The starting design is an 89-residue minibinder that rests its beta strands against helices and loops of its target, 2-C-methyl-D-erythritol 4-phosphate cytidylyltransferase from Actinobacillus pleuropneumoniae serotype 7.

Target sequence: MTRKIIAVIPASGVGSRMQAGLPKQYLKLQNKTILEHTLEIFLAHPDIEKIVVAVAETDPFYPQVALLDSPKIQIVFGGETRAHSVFNALQVIEDDSWVLVHDAARPCLKRSDLDKLLQSDAKHGAILATPAIDTMKRADGDKIMHTEDRSTLWHALTPQFFPTHLLKQALISAFEKNLTVTDEASAMEFSGYQPRLIAGRSDNLKITRPEDLALAEFYLTQNTEK

Starting binder sequence: GLSIDLEAFIERLMARGAVKDADAEPLVDDDGDDWAIFWFRFKDNPDRRYMVAYDLDTLEALAYTEGRQVDSARAEDADELLDYILSLR

The binder's Leu27, Trp35, Ile37, Trp39, Met51, Ala53 and Tyr64 cover a largely nonpolar patch around the target's Pro210, Leu213 and Ala214. Salt bridges join binder Asp29 and Asp31 to target Arg209, binder Asp30 to target Lys24, and binder Arg49 to target Glu217.

All structures and binding effects here come from computation, not experiment. Each candidate is made from, and compared with, the best design so far, called the incumbent.

Q: What happens when two binder loops receive D30V and G67F?

A: Computed binding goes down sharply, and the starting design stays. Binder Asp30 paired with target Lys24 and made a backbone hydrogen bond to target Thr208, while binder Gly67 grazed a target helix. The candidate cannot be placed reliably, so lost charge and added bulk are both only plausible causes.

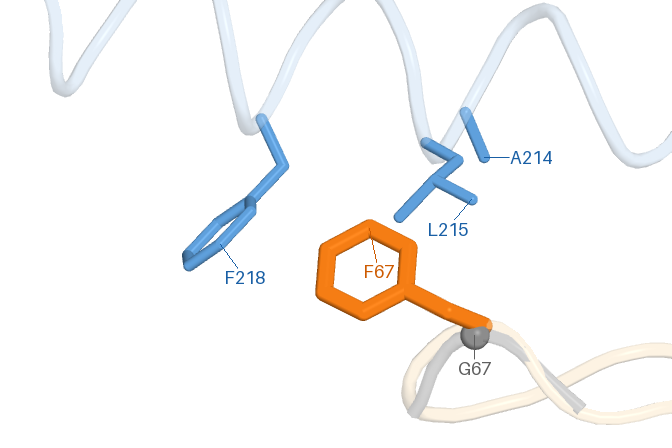
G67F near target Ala214, Leu215 and Phe218, with the old binder laid onto the new pose (old side chain gray, new orange, target residues blue). Only one of the repeated predictions is pictured each time, with dashes for its possible hydrogen bonds; the text counts only contacts that most of the models share.

Q: How do E25F and L27Q, both in the first strand, fare?

A: They bring computed binding down and are dropped. Binder Phe25 reaches target Leu213 but loses the glutamate's hydrogen bond to the backbone of target Lys28. Binder Gln27 only brushes target Leu27 and Pro210, where leucine sat snugly. A polar amide probably suits this greasy surface poorly, though either mutation could contribute.

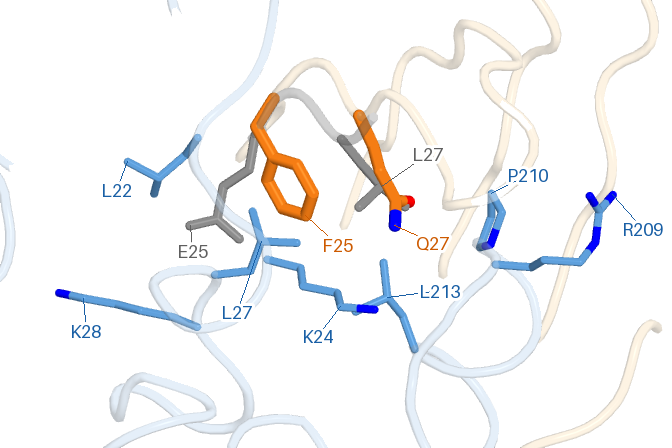
E25F and L27Q with target Leu27, Lys28, Pro210 and Leu213.

Q: What about E25W with Y64N, in the fourth strand?

A: Computed binding falls a long way, so neither is kept. Binder Glu25 bonded to the target backbone, and binder Tyr64 lay against target Glu211 and Ala214. No trustworthy arrangement emerges, but tryptophan cannot accept hydrogen bonds as glutamate does, and asparagine would cover less surface than tyrosine.

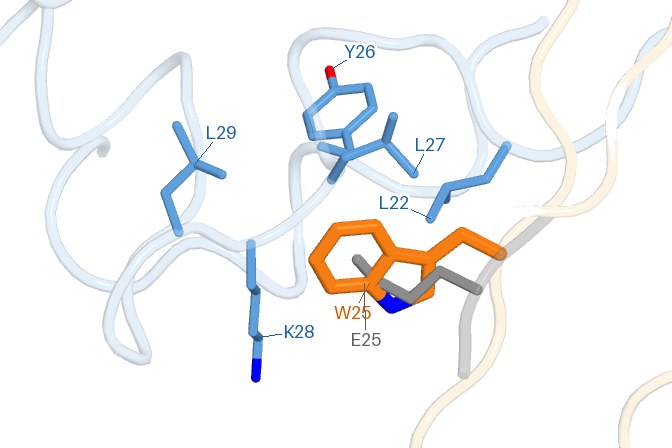
E25W beside target Tyr26, Leu27 and Lys28.

Q: What follows from the neighboring loop mutations D30S and D31W?

A: A large drop in computed binding leaves the incumbent in place. The two binder aspartates formed salt bridges with target Lys24 and Arg209, and both replacements are neutral. The new placement is uncertain, but this positive part of the target seems to favor an acidic loop.

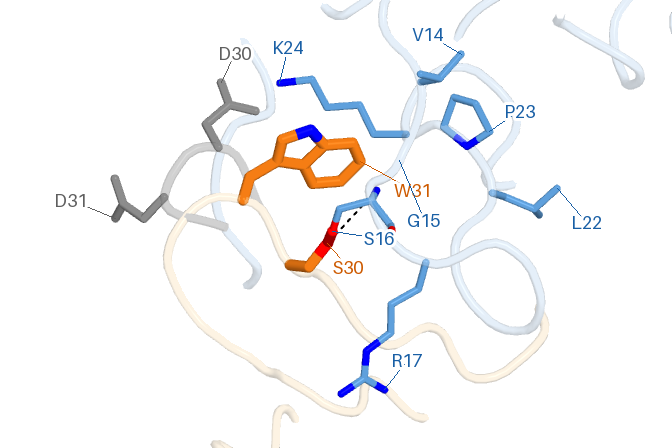
D30S and D31W with target Ser16, Arg17 and Lys24.

Q: How does the binder respond to V28E in the first strand and E66D in a loop?

A: Computed binding goes up slightly, and this candidate becomes the incumbent. Binder Val28 hardly reached target Met18, whereas glutamate meets target Gly15 and Ser16 and hydrogen bonds to the serine's side chain and backbone. Binder Asp66 keeps the contact with target Phe218. The new bonds may help, but the two mutations are not separated.

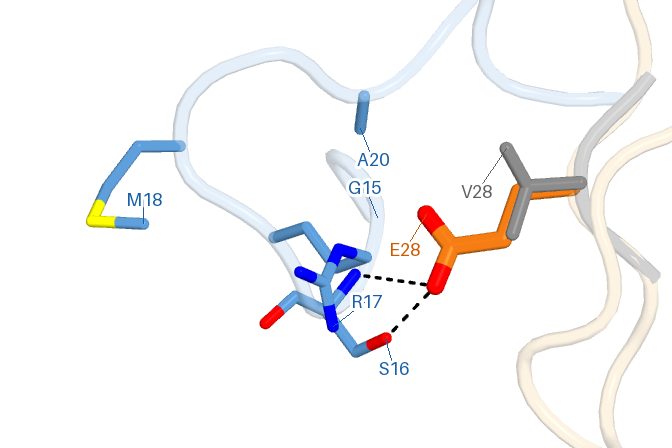
V28E beside target Gly15, Ser16 and Met18.

Q: What do M51L, in the third strand, and G67M do?

A: They send computed binding steeply down and are discarded. Binder Met51 lay on the nonpolar patch, and binder Gly67 skimmed target Ala214, Leu215 and Phe218. Branched leucine may fit less well than flexible methionine, and a side chain at binder position 67 may crowd the helix, but the complex is too uncertain to tell.

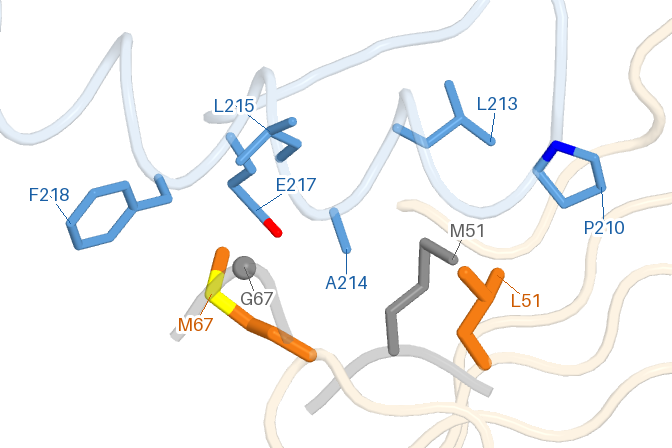
M51L and G67M with target Leu213, Ala214, Leu215 and Phe218.

Q: What is the effect of E25Q, D44S and R89D together?

A: Computed binding edges up, and all three are carried forward. Binder Gln25 retains the contact with target Leu27 and the hydrogen bond to the backbone of target Lys28, and now also rests against that lysine. Binder loop positions 44 and 89 have no lasting target contact before or after. The amide is the visible explanation, although indirect effects remain possible.

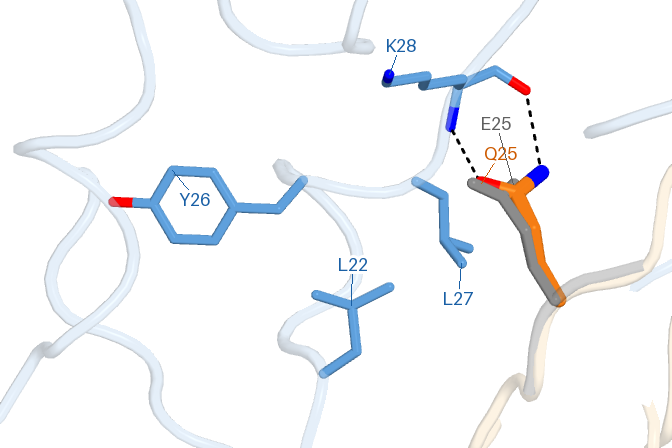
E25Q next to target Leu27 and Lys28.

Q: What comes of S3Y and L27F?

A: Computed binding goes up, and both join the incumbent. Binder Leu27 touched target Leu27 and Pro210; phenylalanine keeps these and adds target Lys24, Ile207, Arg209 and Leu213. Binder Pro26 also meets target Ala20. The larger ring probably fills the site better. Binder position 3 makes no steady target contact, though its share is untested.

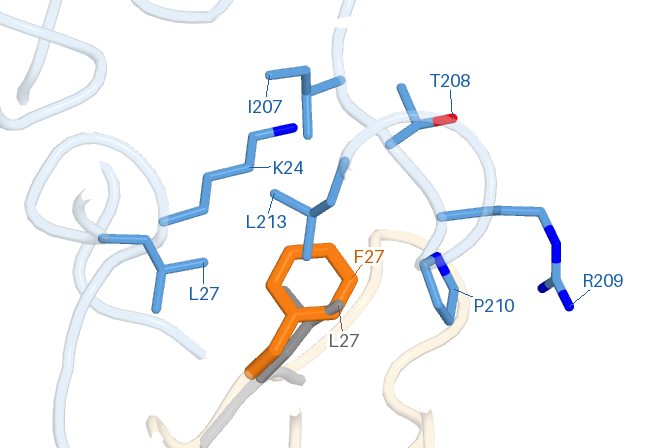
L27F among target Lys24, Leu27, Ile207, Arg209, Pro210 and Leu213.

Q: How does M51L do when paired with D66E?

A: Computed binding goes down, and the incumbent holds. Binder Leu51 touches target Leu213 and Ala214 as methionine did, and binder Glu66 still meets target Phe218. Elsewhere, binder Glu28 loses its packing against target Ser16, while binder Asp33 gains a salt bridge to target Arg17. These contacts do not clearly explain the decline.

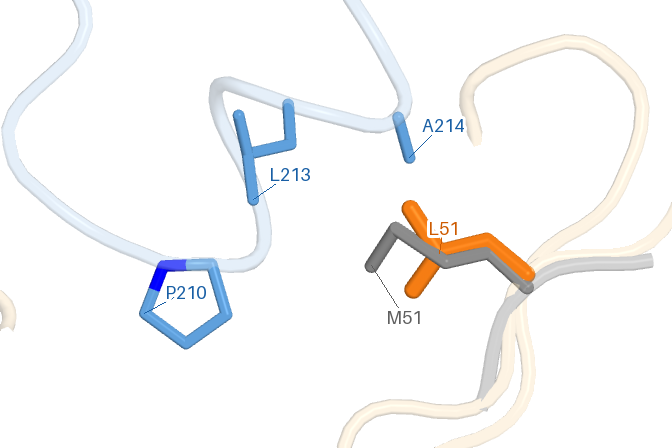
M51L facing target Pro210, Leu213 and Ala214.

Q: What if D31W, M51W and G67W are introduced at once?

A: Computed binding plunges, and none is retained. Binder Asp31 paired with target Arg209, while binder Met51 and Gly67 lay close to the helix bearing target Ala214. No dependable complex is predicted. Large rings may obstruct a close fit, and one also removes a complementary charge.

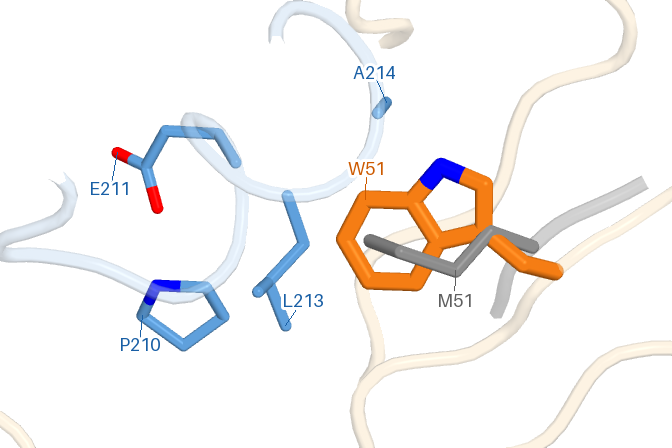
M51W with target Pro210, Glu211, Leu213 and Ala214.

Q: Where do Q25F and P26G, in the first strand, leave the design?

A: Computed binding is about level, so the incumbent stays. Binder Phe25 gives up the hydrogen bond to target Lys28 and reaches target Leu213. Binder Gly26 only skims target Ala20, where proline rested, while binder Leu6 and Asp34 pick up target Gln19. Gains and losses may cancel.

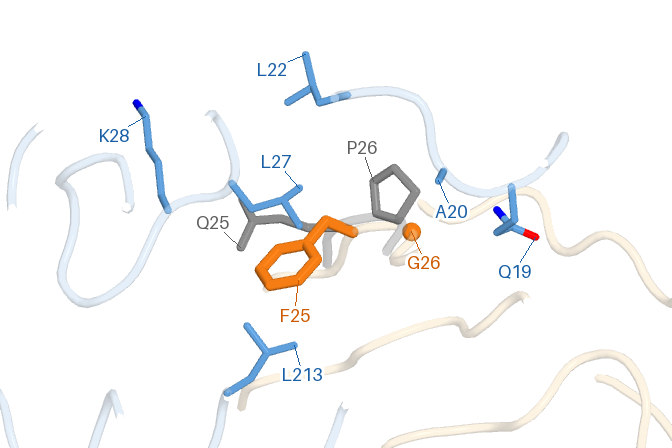
Q25F and P26G near target Gln19, Ala20, Lys28 and Leu213.

Q: What results from F27I with M51W?

A: Computed binding goes far down, and both are rejected. Binder Phe27 spanned the site between target Lys24 and Leu213, and binder Met51 covered target Leu213 and Ala214. With no reliable placement to inspect, one reading is that isoleucine underfills the first site while tryptophan overfills the second.

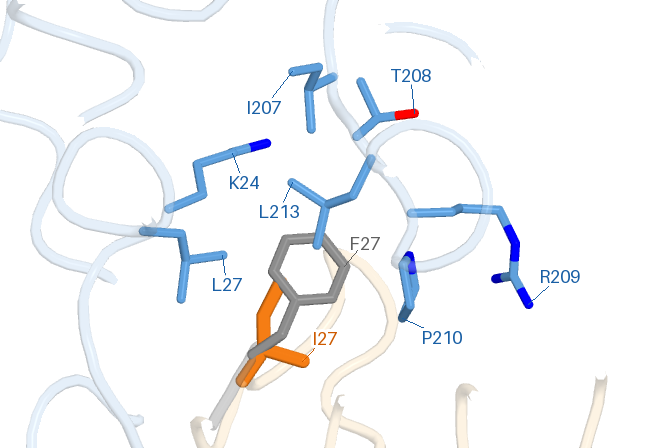
F27I among target Lys24, Ile207, Pro210 and Leu213.

Q: How does the combination of Q25E and G67M fare?

A: It lowers computed binding greatly and is set aside. Binder Glu25 keeps target Leu27 but loses target Lys28. Binder Met67 presses against target Leu215 and Phe218, yet binder Met51 parts from target Ala214 and binder Asp66 from target Phe218. Since the earlier gain involving E25Q was slight, methionine wedging the surfaces apart is a reasonable suspect.

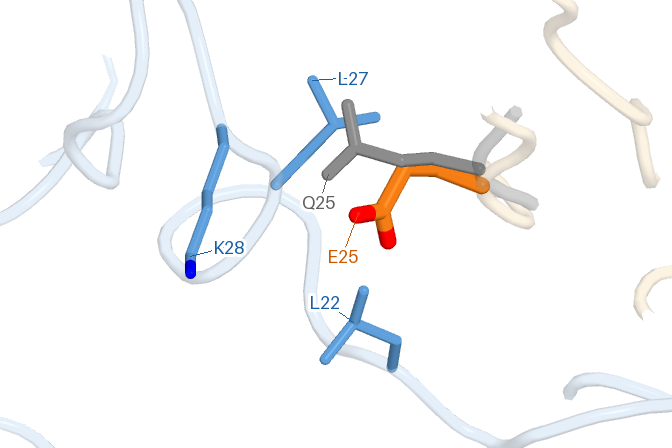
Q25E beside target Leu22, Leu27 and Lys28.

Q: What do G32D and D33W do in the second strand?

A: Computed binding declines, so neither is adopted. Neither binder position had a steady target contact, and the tryptophan only grazes target Arg17. The cost may be indirect: despite new backbone hydrogen bonds to that arginine, binder Phe27 loses target Lys24 and Ile207, and binder Pro26 loses target Ala20.

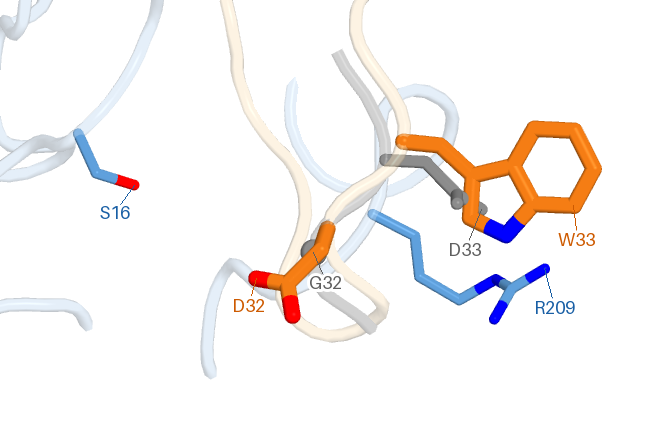
G32D and D33W with target Ser16 and Arg209.

Q: What happens with F27Y, E28S and D34S?

A: Computed binding goes down, leaving the incumbent unchanged. Binder Tyr27 keeps most of the ring's contacts but loses target Ile207. Binder Ser28 trades target Gly15 and Ser16 for hydrogen bonds to the target backbone at Arg17, Gly21 and Leu22, and binder Ser34 bonds to target Ala20, which aspartate only brushed. Extra hydrogen bonds need not help, and here the tyrosine hydroxyl may sit poorly in a nonpolar site.

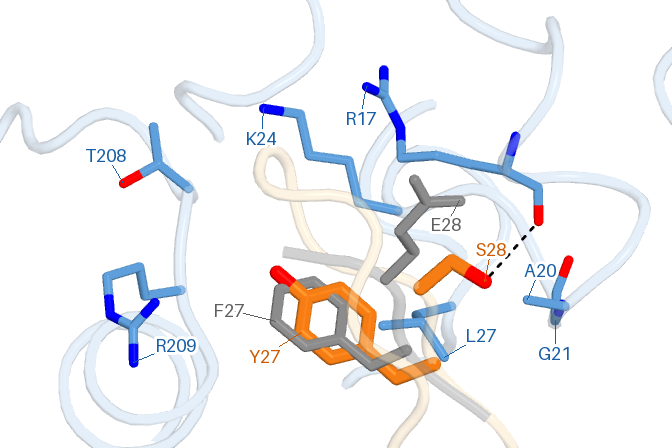
F27Y and E28S near target Arg17, Gly21, Lys24 and Arg209.

Q: What if E28V and D66E restore two starting residues?

A: Computed binding barely moves, and the incumbent is retained. Binder Val28 loses the contacts with target Gly15 and Ser16, while binder Glu66 still touches target Phe218. Because this reverses an earlier slight gain at little cost, the hydrogen bonds from binder Glu28 probably contribute modestly at most.

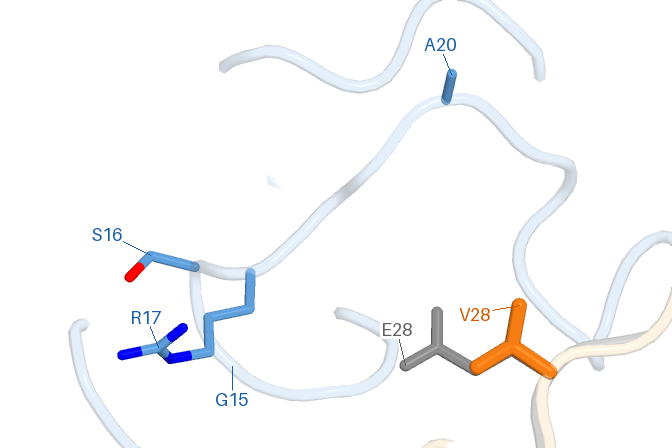
E28V beside target Gly15, Ser16 and Arg17.

The best design overall carries S3Y, E25Q, L27F, V28E, D44S, E66D and R89D. Its computed binding is far above that of the start, and its interface is predicted with confidence.

Final binder sequence: GLYIDLEAFIERLMARGAVKDADAQPFEDDDGDDWAIFWFRFKSNPDRRYMVAYDLDTLEALAYTDGRQVDSARAEDADELLDYILSLD

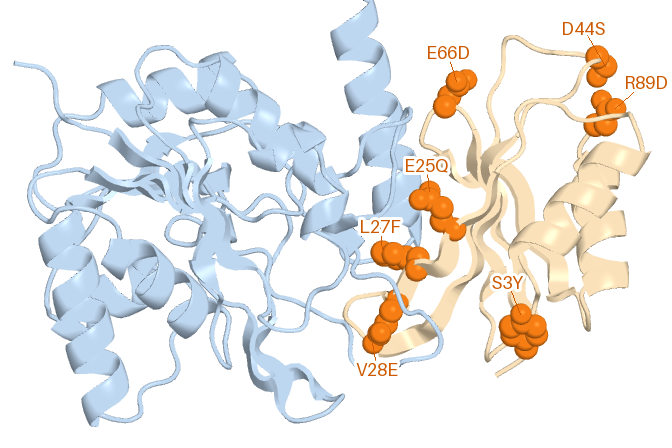
The whole final complex, with the target pale blue, the binder pale orange and side chains that differ from the start as orange spheres.

The predictions favor a nonpolar binder face over target Pro210, Leu213 and Ala214. Phenylalanine is the preferred residue at binder position 27, where candidates carrying leucine, glutamine, isoleucine or tyrosine do less well. Binder Met51 appears preferable to leucine or tryptophan, and binder Tyr64 seems worth keeping. Binder Trp35, Ile37 and Ala53 complete this face, though none is varied.

Around that face, the predictions favor acidic binder residues at positions 29 to 31, opposite target Lys24 and Arg209, and the model retains the salt bridge from binder Arg49 to target Glu217. Binder Gln25 and Glu28 supply hydrogen bonds at the edge but appear more replaceable. Because mutations always come in groups, individual effects remain inferences. The clearest things to avoid are removing the charge of binder Asp30 or Asp31, putting tryptophan at binder position 51, and replacing binder Gly67 with a bulky residue: every candidate that does so has much lower computed binding.